Scientist: The target is precorrin-2 dehydrogenase from Eubacteriales, possibly one domain of it: MAYFPLFVDLEGRQVLVVGGGKIAVRRVRTLLEFGCQITVVSPEVCEELREKVLWKKKRYDETDLESPGNVGEASRFIFVLAAAAPEVNEKIVCDCRKKKIPVNNASNRDQCDFYFPGIAKDGDTVVGITSGGGDHRLAAKISAAVRQILRTISV

The starting nanobody is: QVQLVETGGGLVQPGGSLRLSCTASGFSFSRNYAYWVRQAPGKGLEWLSGISGDGEIKSYARSVKGRFTISRDNAKNTLYLQMNSLQPDDTAVYFCVKYQTSESTSTLSAYWGQGTQVTVSS

Colleague: All structures and effects on binding here are computed, not measured.

Scientist: The first round is S106N, in the binder's CDR3. What happens?

Colleague: S106 only grazes the target's K57. Predicted binding is essentially unchanged, so the starting design remains the parent. Asparagine grazes K57 too, suggesting that one small polar residue stands in for another. Elsewhere, binder L108 gains contact with target L54.

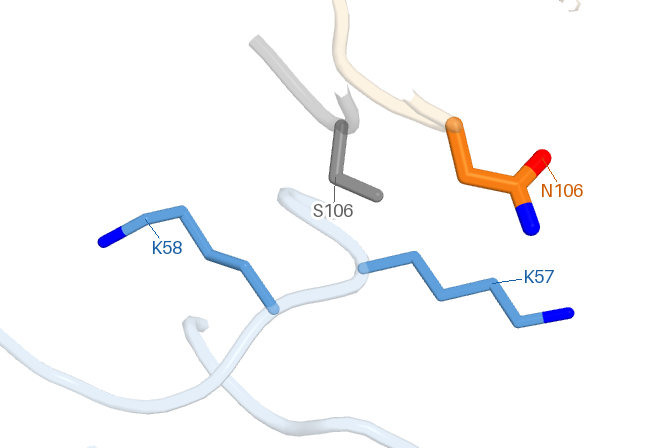
S106N is shown near target K57 and K58, with the old side chain gray, the new one orange and target residues blue. Throughout, dashed lines are the polar contacts of just the one model drawn; some don't hold up in repeat predictions, and the text doesn't count them.

Scientist: What about Y33P in CDR1?

Colleague: The tyrosine rests against target Q37 and L54. Predicted affinity is much higher, and this becomes the parent. Proline lies against target K52, V53 and L54, where a helix gives way to a strand. Its compact ring may fit that stretch better while stiffening the loop. Binder L108 also meets target L54, although binder D54 loses its backbone hydrogen bond to target E51, and binder K65 its salt bridge to target E11.

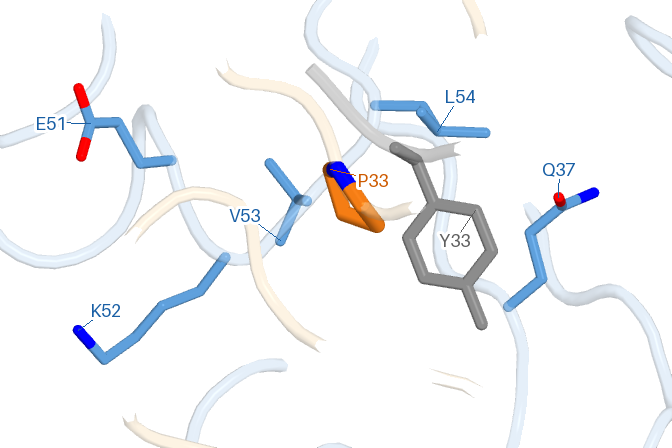
Y33P is shown with target Q37, E51, K52, V53 and L54.

Scientist: And Y99W with A110I, both in CDR3?

Colleague: Y99 hydrogen-bonds to target Q37 and touches L54 and P68, while A110 skims target P68 and G69. The pair is predicted to impair binding severely and is dropped. Tryptophan reaches target V71 and bonds to the P68 backbone, but gives up the Q37 bond. Isoleucine presses on target G69. The lost bond or the added bulk could be responsible.

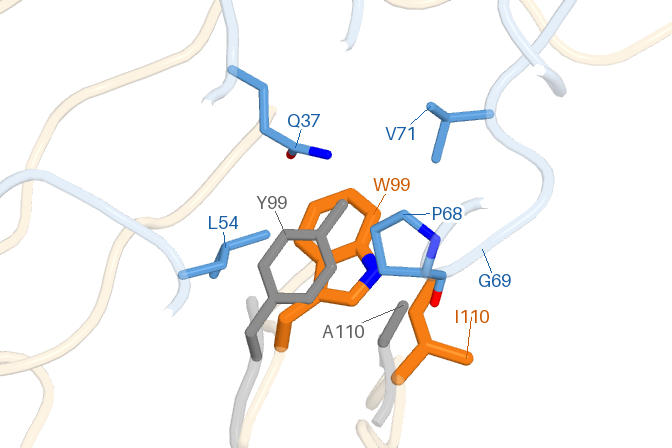
Y99W and A110I are shown with target Q37, L54, P68, G69 and V71.

Scientist: How does S52G in CDR2 fare?

Colleague: The binder's serine sits against the target's K52. Predicted binding is greatly reduced, so serine stays. The variant has no reliable placement on the target. Removing the side chain might cost packing and loosen the loop.

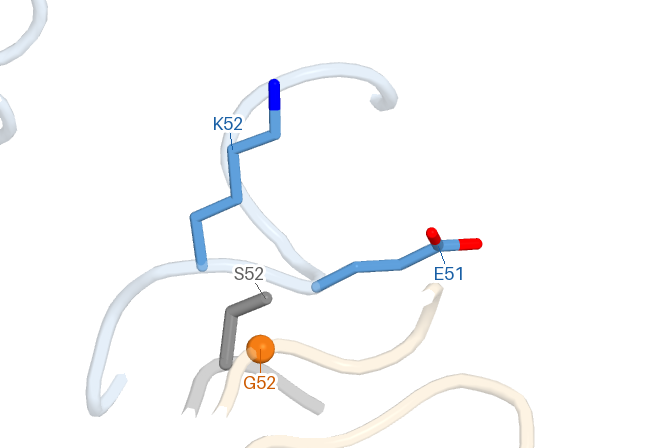
S52G is shown beside target E51 and K52.

Scientist: What if S52L comes with Y35F in CDR1?

Colleague: In the parent, S52 meets target K52 and Y35 meets target Q37. This is expected to be a far weaker binder, and the parent stands. Leucine still touches K52, and phenylalanine touches target Q37 and L54. However, binder D54 loses its salt bridge to K52, and binder P33 leaves target V53. Leucine may crowd its neighbours, though the missing tyrosine hydroxyl could also matter.

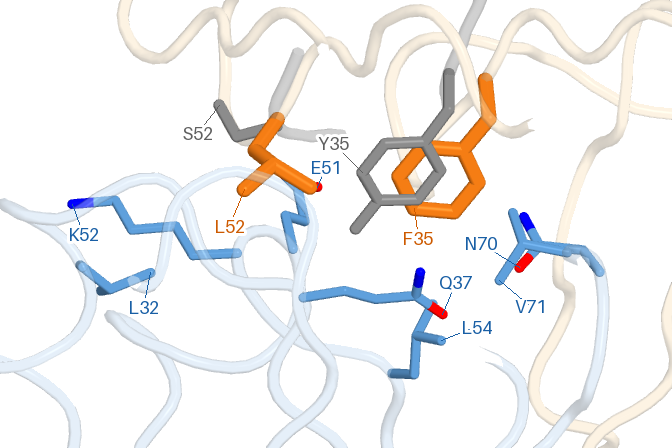
Y35F and S52L are shown with target residues including Q37, K52 and L54.

Scientist: What does G53S do in CDR2?

Colleague: G53 makes a backbone-to-backbone hydrogen bond with target E51. Predicted affinity is much lower, so glycine is retained. The modelled complex is too uncertain to read, but glycine permits close approaches and backbone angles that other residues resist, and this bond may depend on that.

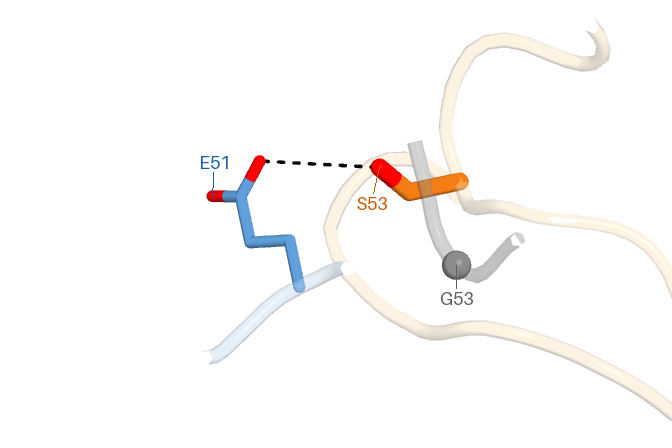
G53S is shown next to target E51.

Scientist: And E56Y, in the same loop?

Colleague: E56 forms a salt bridge with target K52. The change is predicted to impair binding heavily and is set aside. No trustworthy arrangement emerges for the variant. Tyrosine lacks the negative charge that complements the lysine, which plausibly explains the loss.

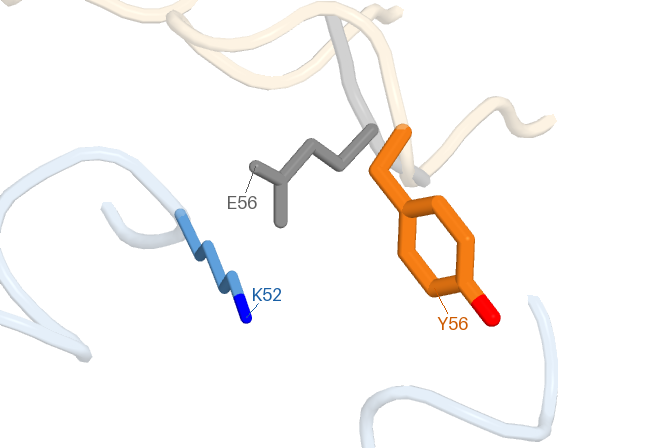
E56Y is shown with target K52.

Scientist: The next round pairs S30G in CDR1 with S106T. What follows?

Colleague: S30 has no consistent target contact, while in this parent S106 hydrogen-bonds to the backbone of target K57 and touches K58. Predicted binding is reduced, and neither change is kept. Threonine holds the K58 contact without the hydrogen bond, and binder Y99 gains a bond to the target's G69 backbone. The cost could lie in the lost K57 bond or in a floppier CDR1.

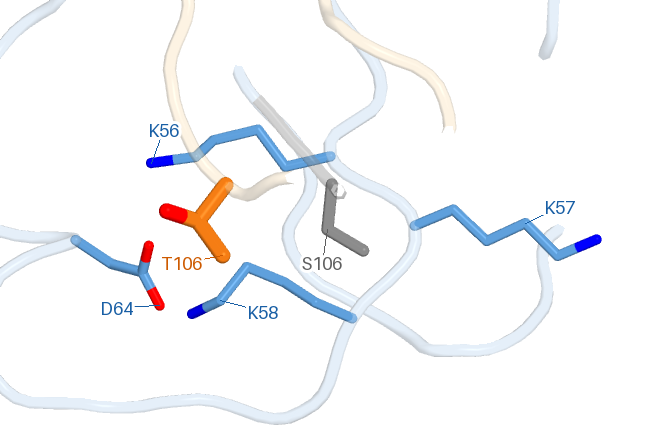
S106T is shown with target K56, K57, K58 and D64.

Scientist: How about Y35N alone?

Colleague: Y35 leans on target Q37. The variant is expected to be a much weaker binder, so tyrosine remains. Its contacts cannot be assigned with confidence, but the short amide probably cannot fill the space the aromatic ring occupies.

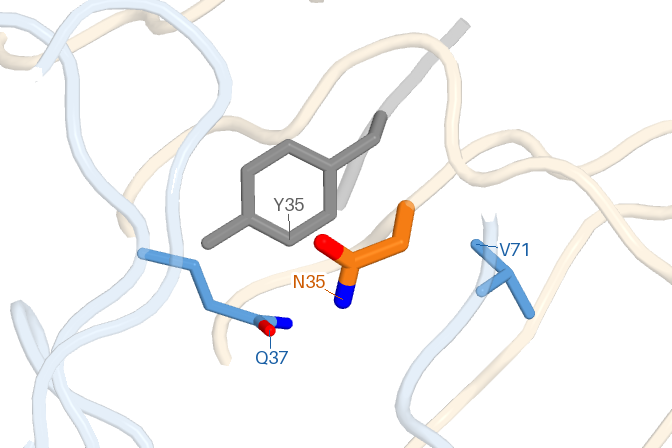
Y35N is shown near target Q37 and V71.

Scientist: What comes of I57V in CDR2 with T105G in CDR3?

Colleague: I57 touches target L32 and K52, and T105 has no lasting partner on the target. Predicted binding is improved, and both changes join P33 in the new parent. Valine keeps the K52 contact but loses L32, while G105 forms a backbone-to-backbone hydrogen bond with target K57. Glycine may let CDR3 settle against that strand, although neither change is tested alone.

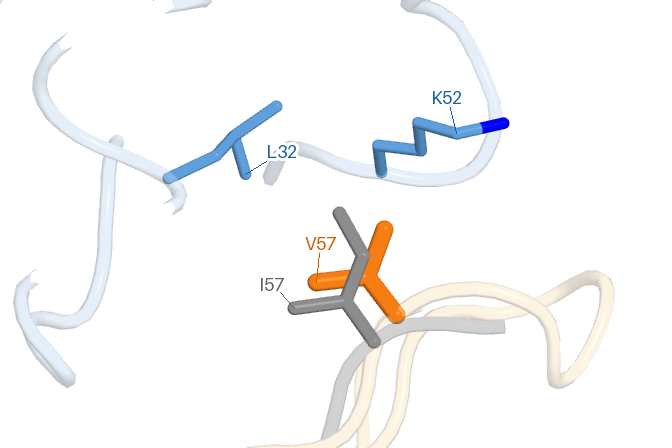
I57V is shown with target L32 and K52.

Scientist: And D54A with S59T, both in CDR2?

Colleague: D54 forms a salt bridge with target K52 while lying near the like-charged E51, and S59 just brushes target G35. Predicted affinity is far lower, so the parent is retained. There is no dependable model of the complex. The salt bridge may be worth more than any relief from repulsion, but the branched threonine could contribute too.

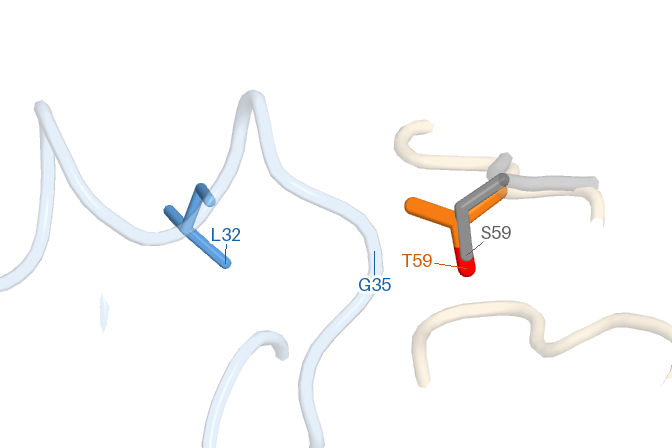
S59T is shown near target L32 and G35, with the variant laid onto the parent's pose.

Scientist: Suppose D54K is combined with R31N in CDR1?

Colleague: D54 has that bridge to target K52, and R31 lies against target E51. Predicted binding is sharply reduced, and the pair is discarded. The new lysine touches E51 and makes a backbone hydrogen bond with it, but N31 hardly reaches target R50 and E51. Binder E56 also loses its salt bridge, leaving target K52 without either acidic partner. That suggests the charge reversal is costly, though losing the arginine may add to it.

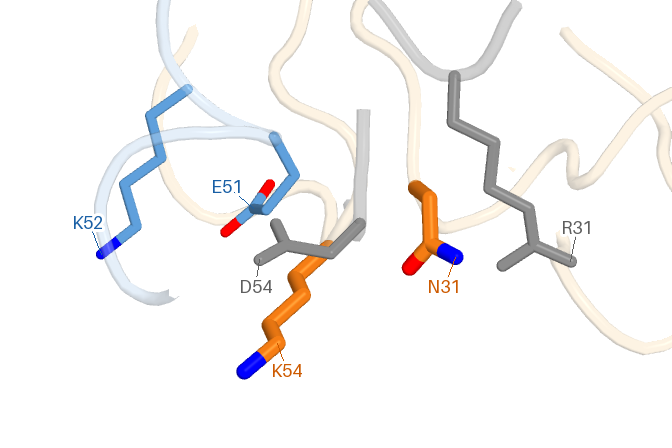
D54K and R31N are shown with target E51 and K52.

Scientist: What does S106W do?

Colleague: In the current parent, S106 rests on target K58. Tryptophan is predicted to impair binding greatly, so serine stays. Where this variant sits is uncertain. Since asparagine is tolerated in the starting design, the much larger ring may simply lack room.

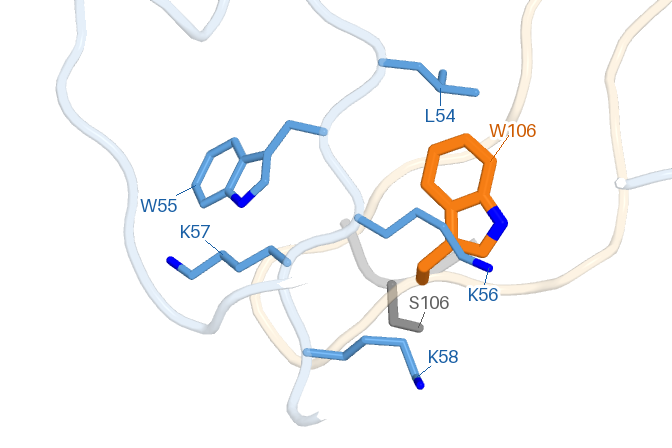
S106W is shown along target L54 through K58.

Scientist: How do Y35L and S52G fare together?

Colleague: Y35 now contacts target Q37 and V71, and S52 still meets target K52. This is expected to be a weaker binder and is not carried forward. Leucine only skims Q37 and V71, and glycine merely grazes target E51, so thinner packing is the likely cause. The loss is smaller than for S52G alone in the earlier parent, which the contacts do not explain.

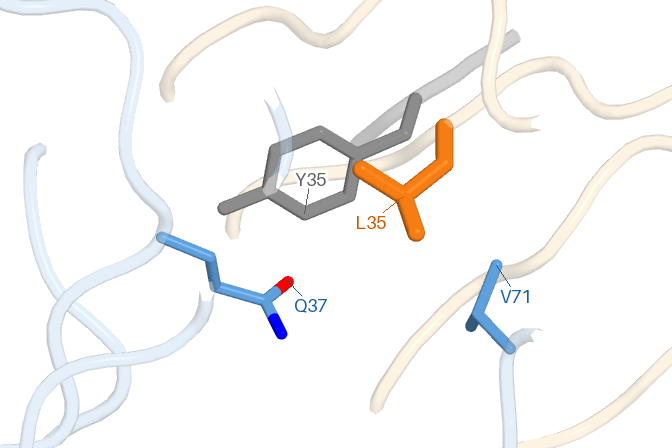
Y35L is shown with target Q37 and V71.

Scientist: And G53Y with S59N?

Colleague: G53 has its backbone bond to target E51, and S59 lightly touches target G35. Predicted affinity is much lower, and the parent stands. No binding geometry can be trusted here. The result fits the idea from G53S that this position has little room for a side chain, although S59N may share the blame.

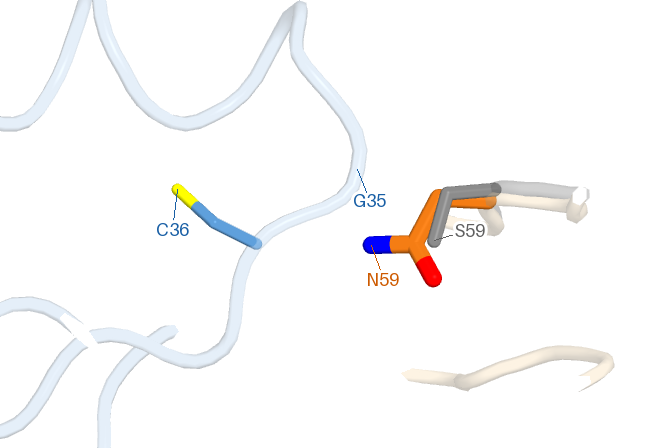
S59N is shown near target G35 and C36, with the variant laid onto the parent's pose.

Scientist: Which design comes out best overall?

Colleague: The one carrying Y33P, I57V and T105G, which has a confidently modelled interface and much higher predicted affinity than the start: QVQLVETGGGLVQPGGSLRLSCTASGFSFSRNPAYWVRQAPGKGLEWLSGISGDGEVKSYARSVKGRFTISRDNAKNTLYLQMNSLQPDDTAVYFCVKYQTSESGSTLSAYWGQGTQVTVSS

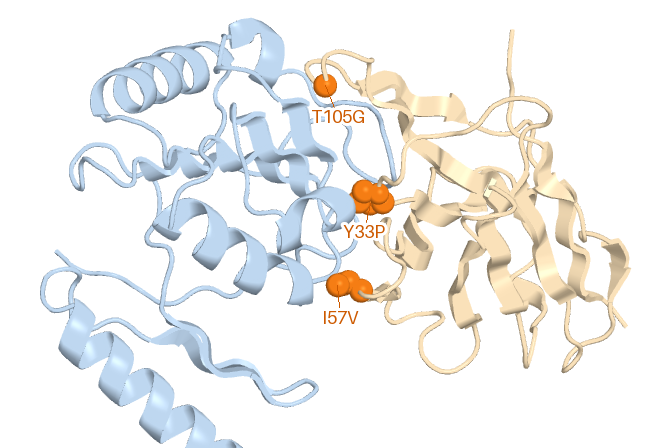
The whole complex is shown with the target pale blue, the binder pale orange and side chains that differ from the start as orange spheres.

Scientist: So what does this target want from a binder?

Colleague: The predictions favor a close fit around target E51 through L54. On the binder, that means proline at 33, serine at 52, glycine at 53 for the backbone bond to E51, and acidic residues at 54 and 56 to pair with target K52. They also favor tyrosines at binder 35 and 99, against target Q37 and V71, and small residues at 105 and 106, beside target K57 and K58. Glycine at 105 is favored together with valine at 57. Binder L108 and framework residues V37, L45, W47 and W112 add packing, though no round varies them.

The predictions argue against removing the CDR2 negative charges, adding a side chain at binder 53, stripping the one at 52, shrinking 35 or placing a large ring at 106. Extra bulk at 52, 99 and 110 also looks unfavorable, though that evidence comes only from paired changes.